How does a small protein hold on to a surface that is partly greasy and partly charged? This site on a class IV aminotransferase from Corynebacterium sets prolines and aromatic rings beside a cluster of arginines. Covering nonpolar surface generally pays, but charged groups give up their water reluctantly and need well-placed partners in return.

The target's sequence is: MRVDSFLVRDGRAIRPDLHRARFGAGYPSLDAVPCTGEWFPRITDAGVDVRPAPPLRRTTTLWIPGSEDPRTAPRVKGPDLPMLGELRAQAREHGADDALLRANGHALEAANAALLVFDGRDWIQAPESQTLASTTVTAVVEAGLLPAPRRRAIPLAELKKSPALVASALHGLTPVVAWVHDGQTTPAPAVELDAAALNAALWQYAERL

The starting design, a 78-residue minibinder, is: MTIDELFEEFKKAHKEAFPSVSDEDIYALFQNLVKVNGIDGDNVGDYYVQEIPLEPDDSDTTPSYPNPAIRLRRYSDN

At the start, the binder's helical region lies against target Pro34, Trp39 and Pro52, while a long loop runs past target Arg42, Arg51 and Arg88. Each round makes substitutions in the best design so far. All structures and outcomes here are computed predictions, judged at the interface, rather than measurements.

## Round 1: D57A and P63L

What happens when D57A and P63L make the binder's loop more hydrophobic? Predicted affinity falls, and the starting design stays. Binder Asp57 forms salt bridges with target Arg42 and Arg51, whereas alanine only rests against target Pro82. Leu63 loses the proline's contact with target Ala89. The pose shifts too, and binder Asp58 trades target Lys77 for Arg42. The missing charge is a plausible cause, though either substitution could contribute.

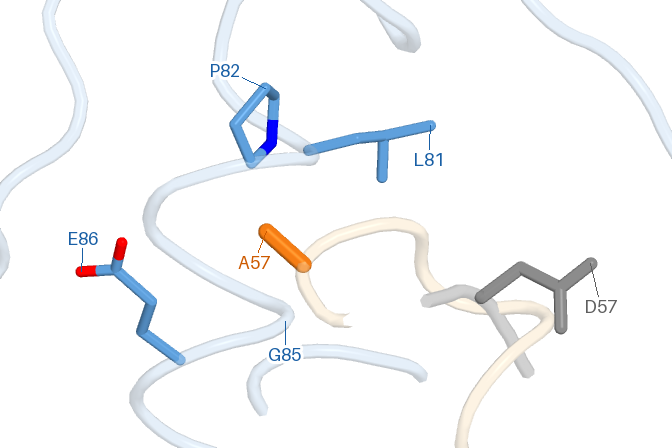
D57A near target Leu81, Pro82 and Gly85, with the old binder laid onto the new pose, the old side chain in gray, the new in orange and target residues in blue. These views use one predicted model apiece and draw its polar contacts as dashes; the text follows the consensus of the predictions, so the two can differ.

## Round 2: S59A and Y65H

How does the loop take the smaller side chains of S59A and Y65H? Computed binding goes up, making this the best design so far. Binder Ala59 still sits against target Phe40, though the backbone hydrogen bond to target Arg88 is gone, and binder Asp58 gains a hydrogen bond to target Asn112. Neither tyrosine nor histidine at binder position 65 makes a lasting contact. A methyl group may suit the aromatic neighbor better than serine's hydroxyl, but the credit belongs to the pair.

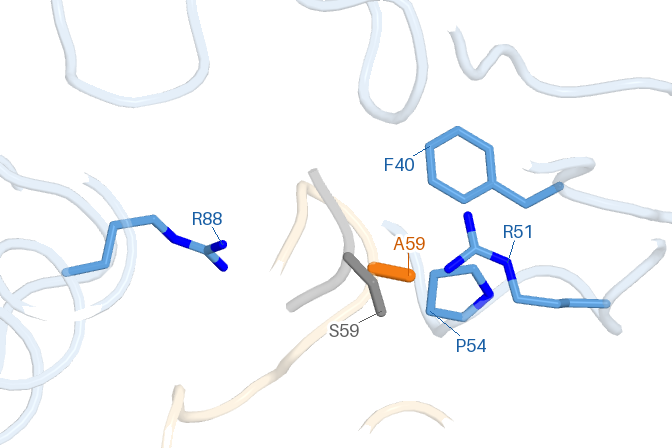
S59A among target Phe40, Arg51, Pro54 and Arg88.

## Round 3: A28S and D57A

What if D57A is paired with A28S, in the binder's second helix? The combination is predicted to weaken binding greatly and is dropped. Ser28 touches target Pro34 just as alanine does. Ala57 keeps the backbone hydrogen bond to target Arg88 but exchanges the salt bridges to target Arg42 and Arg51 for contact with Leu81. Next door, binder Asp58 loses target Phe40 and Asn112. The aspartate probably both pairs with the arginines and positions its neighbor.

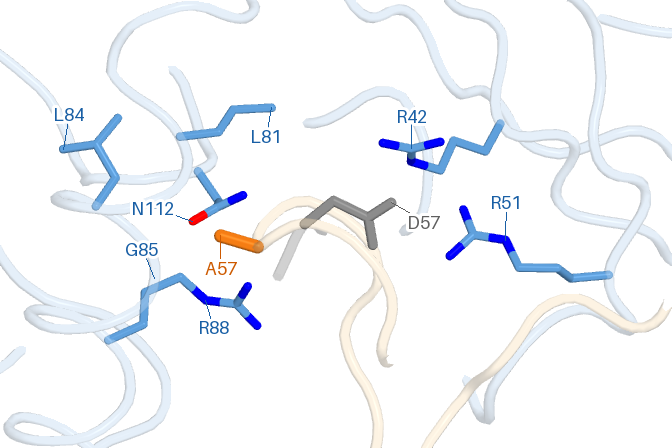
D57A with target Arg42, Arg51, Leu81 and Arg88.

## Round 4: D25A and L29F

What do D25A and L29F do in the same helix? Predicted affinity falls sharply, so neither is kept. Beforehand, binder Asp25 lies against target Trp39, and binder Leu29 nestles among target Pro34, Trp39 and Val50. The variant cannot be placed reliably on the target, so there are no new contacts to explain the result. Crowding by the rigid phenyl ring is only a guess.

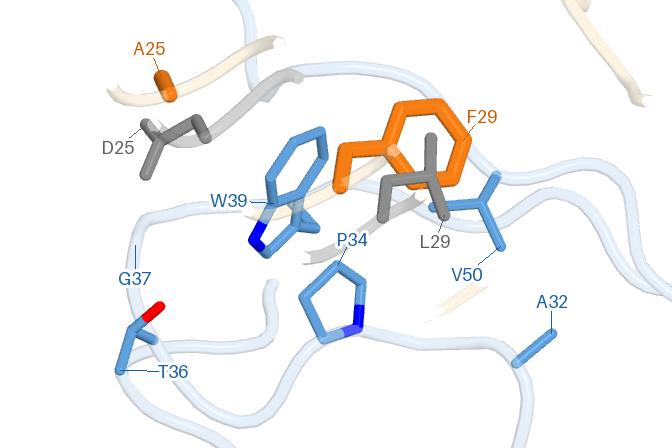
L29F and D25A beside target Pro34, Trp39 and Val50.

## Round 5: L54K and P63R

How does the binder fare with the positive charges of L54K and P63R? It is inferior by the score and is set aside. Binder Leu54 leans on target Arg42, but lysine finds no stable partner, and Arg63 only grazes target Glu93. Although binder Pro56 gains contacts, binder Asp57 loses its salt bridge to target Arg42. Added positive charge may be unwelcome so near the target's arginines.

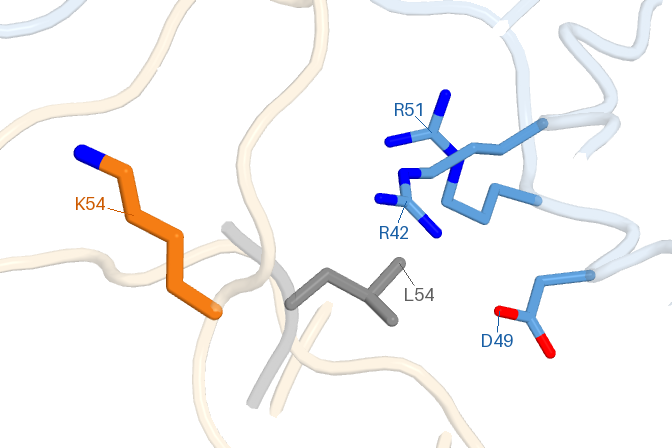
L54K near target Arg42, Asp49 and Arg51.

## Round 6: F18D and E55P

What comes of adding an acid with F18D and removing one with E55P? Computed binding is about level, and the round 2 design stays. Binder Phe18 covers target Pro52, which aspartate hardly reaches. Binder Pro55 settles against target Arg42, which the glutamate only skims, and binder Leu54 picks up target Arg51. A loss and a gain may cancel, or both may be small.

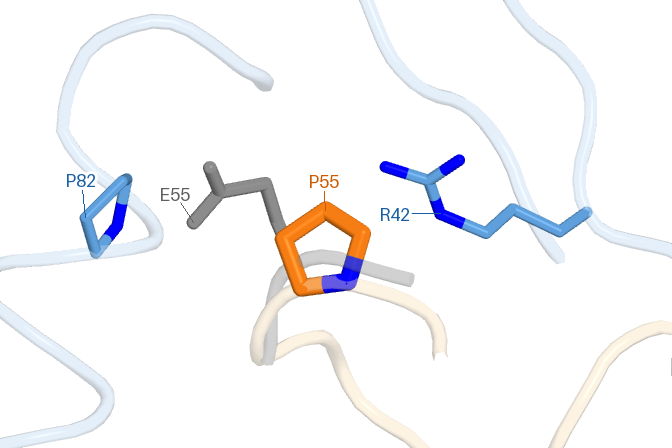
E55P beside target Arg42 and Pro82.

## Round 7: D25L and D58Q

What happens when D25L and D58Q each remove a negative charge? Computed binding goes down steeply, and the pair is discarded. Leu25 keeps target Trp39 and adds Thr36 and Gly37. Gln58, however, gives up the aspartate's salt bridge to target Lys77, hydrogen bond to Asn112 and contact with Phe40. The pose moves, and binder Asp57 parts from target Arg42. The contacts point toward position 58, where a longer, neutral amide seems a poor stand-in for a carboxylate.

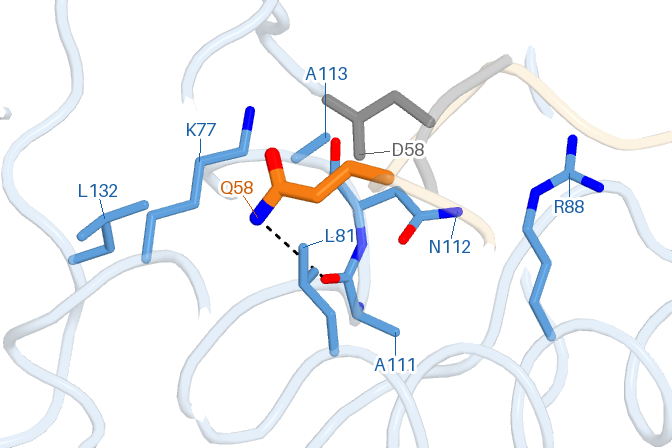
D58Q with target Lys77, Leu81, Arg88 and Asn112.

## Round 8: F18L and N32I

How do the aliphatic substitutions F18L and N32I play out? They are predicted to destabilize the complex severely, and neither carries forward. Leu18 still meets target Pro52. Binder Asn32 hydrogen-bonds to the backbone of target Ala32 and Val33, while isoleucine offers only nonpolar contact with target Ala32 and Pro34. Binder Ala28 also slips off that proline. Isoleucine branches close to the backbone and may fit too awkwardly to make up for the lost bonds.

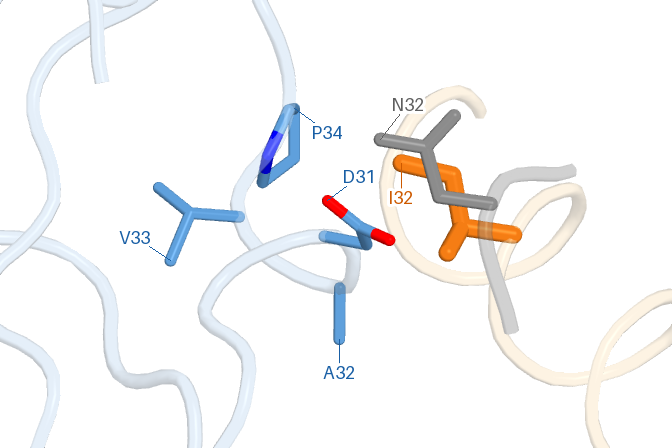
N32I against target Asp31, Ala32, Val33 and Pro34.

## Round 9: E55P and P68V

What if E55P adds a proline while P68V takes one away? Predicted affinity rises, and this becomes the best design so far. Binder Pro55 again lies against target Arg42, and binder Leu54, Pro56 and His65 gain contacts with target Arg51, Pro82 and Pro52, respectively. Binder Thr61 loses a backbone hydrogen bond to target Arg92. Val68, in the second strand, only brushes target Arg51, as the proline does. The benefit may lie in how the pair shapes the loop between them.

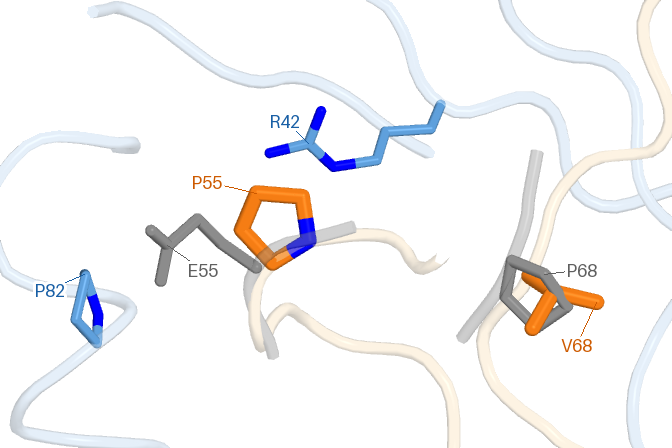
E55P and P68V, with target Arg42 and Pro82.

## Round 10: H14F and P55E

What follows when H14F alters the first helix and P55E restores the glutamate? Predicted affinity hardly moves, so the round 9 design stands. Phe14 rests on target Pro52 as histidine does, suggesting that either ring serves. Binder Glu55 replaces the proline's packing against target Arg42 with a backbone hydrogen bond. Proline at binder position 55 therefore looks dispensable in this setting.

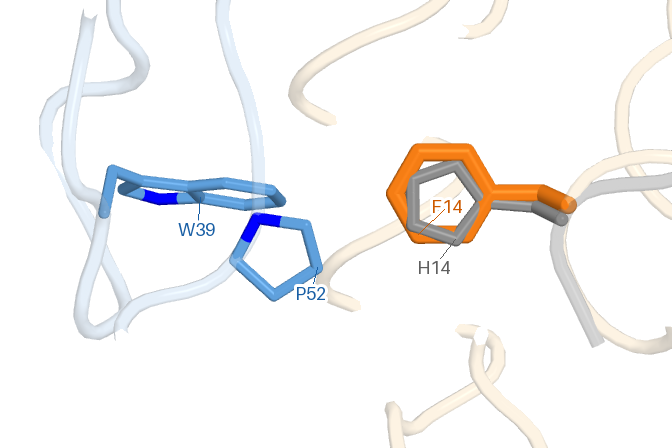
H14F near target Trp39 and Pro52.

## Round 11: F18Y and E51A

How does the binder respond to F18Y with E51A, in its first strand? The variant is about equal by the score and is not adopted. Tyr18 preserves the ring contact with target Pro52, and binder position 51 has no regular partner before or after. Some contacts lapse at no evident net cost, including the hydrogen bond from binder Asp60 to target His171.

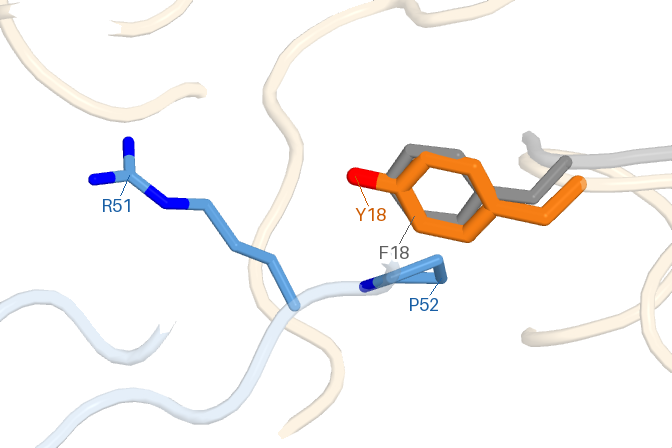
F18Y beside target Arg51 and Pro52.

## Round 12: L54F and D57E

What do the larger side chains of L54F and D57E bring? They are predicted to weaken binding and are left behind. Phe54 keeps target Arg42 and Arg51 and adds Asp49. Glu57 has the same charge as aspartate, yet loses the salt bridges to those arginines and lies against target Leu81. The extra methylene may misplace the carboxylate, or the new phenyl ring may obstruct it.

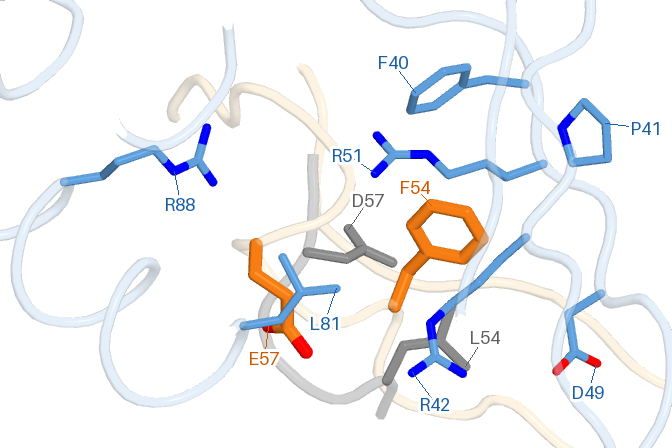
D57E and L54F among target Arg42, Asp49, Arg51 and Leu81.

## Round 13: L29F and D60L

What results from combining L29F with D60L? Computed binding goes down, leaving the best design so far unchanged. Binder Asp60 forms salt bridges with target Arg57, Arg88 and Arg92 and a hydrogen bond with His171. Leucine merely lies against target Arg88 and Arg92, offering nothing to their charge. Phe29 keeps its predecessor's partners, but binder Ala28 loses target Pro34, perhaps nudged away by the added bulk. Either substitution could be responsible.

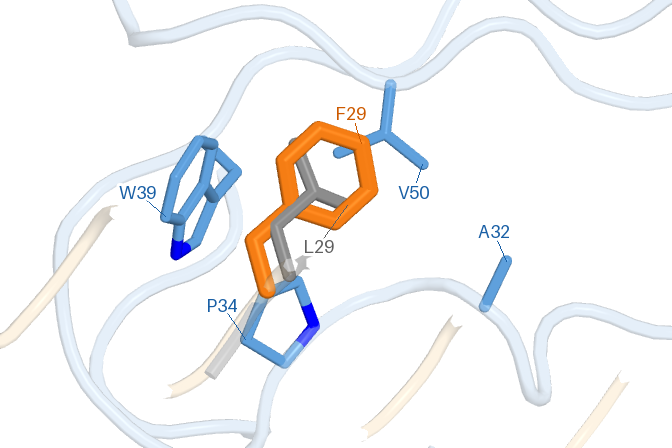
L29F with target Ala32, Pro34, Trp39 and Val50.

## Round 14: D25I and N32M

What if D25I and N32M make the second helix greasier? Predicted affinity is essentially unchanged, and the pair is not kept. Ile25 retains target Trp39 and adds Thr36. Met32 trades asparagine's hydrogen bonds to the target backbone for packing against target Ala32 and Pro34. Those bonds thus appear replaceable. Flexible methionine may fit where the isoleucine of round 8 struggles, although the accompanying substitutions differ.

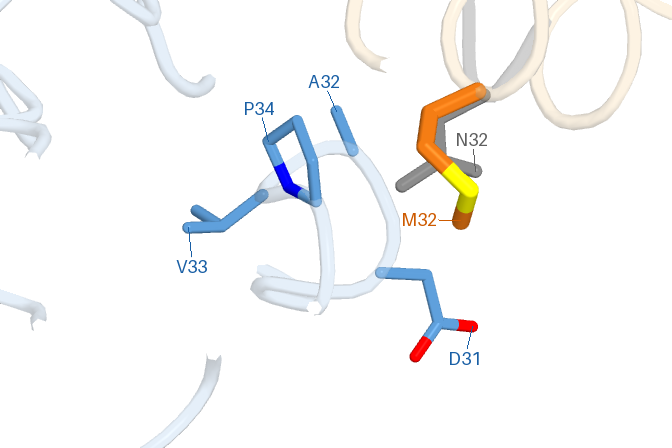
N32M against target Asp31, Ala32, Val33 and Pro34.

## Round 15: F18H and D40T

Where do the loop substitutions F18H and D40T lead? Computed binding holds about steady, and the round 9 design remains. His18 is another flat ring on target Pro52, while binder position 40 makes no persistent contact in either form. Binder His65 moves from target Pro52 and Pro54 to target Pro55, suggesting that its exact resting place matters little.

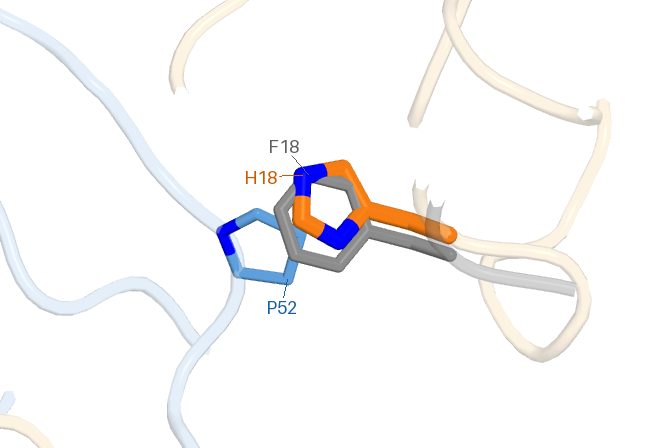
F18H beside target Pro52.

## Round 16: F18Y and P55E

How do F18Y and P55E behave together? The complex is predicted to be about as stable as before, so neither is taken up. Tyr18 stays on target Pro52. Binder Glu55 makes only glancing contact with target Arg42 and Pro82, and the packing that binder Leu54, Pro56 and His65 gain in round 9 disappears. Those contacts alone therefore seem insufficient to explain that round's improvement.

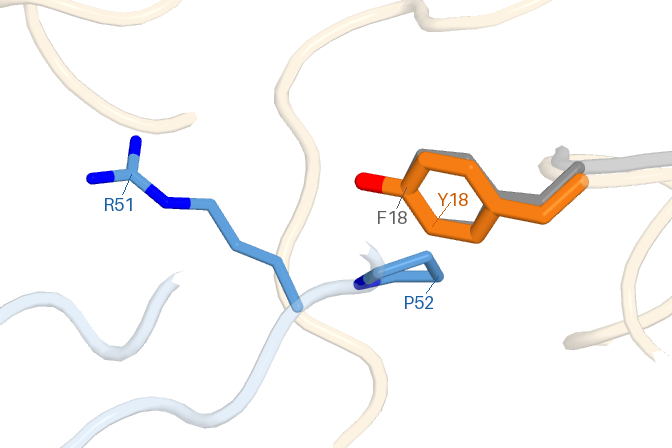
F18Y with target Arg51 and Pro52.

## Round 17: N67H and R71E

What is the effect of N67H alongside the charge reversal R71E? By the score it is roughly a tie, and the variant is not retained. His67 loses asparagine's hydrogen bond to target Arg51. Binder Arg71 forms a salt bridge with target Asp49, whereas glutamate puts a like charge beside it. Binder Asp58 and His65 gain some packing, but the contacts do not really explain this tolerance.

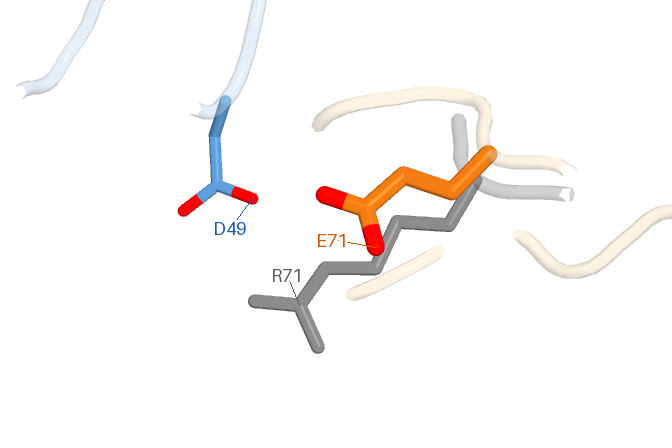
R71E next to target Asp49.

## What the target wants

The best design overall comes from round 9 and carries E55P, S59A, Y65H and P68V. Its predicted affinity is far above the starting design's, and its interface is modelled with confidence.

Its sequence is: MTIDELFEEFKKAHKEAFPSVSDEDIYALFQNLVKVNGIDGDNVGDYYVQEIPLPPDDADTTPSHPNVAIRLRRYSDN

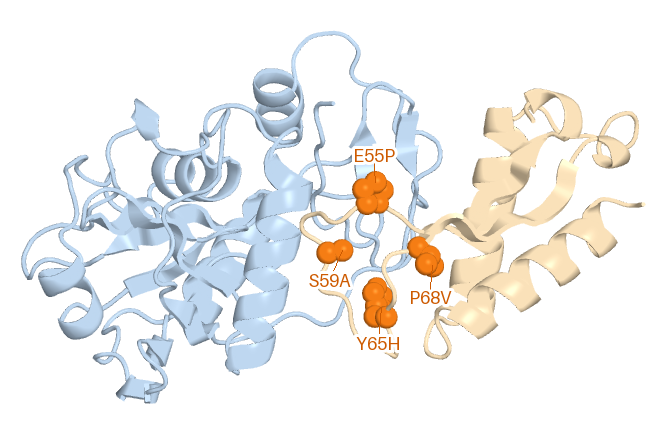
The final complex, with the target in pale blue, the binder in pale orange and the side chains that differ from the start as orange spheres.

Because substitutions always come in pairs, lessons about single positions are inferences. Most clearly, the predictions favor an acidic binder loop facing the target's basic residues: binder Asp57 with target Arg42 and Arg51, binder Asp58 with target Lys77, and binder Asp60 with target Arg57, Arg88 and Arg92. Every variant that replaces one of these aspartates loses predicted affinity, even the one using glutamate. Around them, the favored binder has leucine at 54 and a small alanine at 59 against target Phe40, while its proline at 55 appears optional.

On the nonpolar side, the predictions favor binder Leu29 against target Pro34, Trp39 and Val50, with asparagine or methionine at binder position 32. Various rings at binder positions 14 and 18 serve against target Pro52, and the salt bridge to target Asp49 seems expendable. The binder changes they discourage are phenylalanine at 29, isoleucine at 32, added positive charge in the long loop and, above all, removing or lengthening the aspartates that meet the target's arginines and lysine.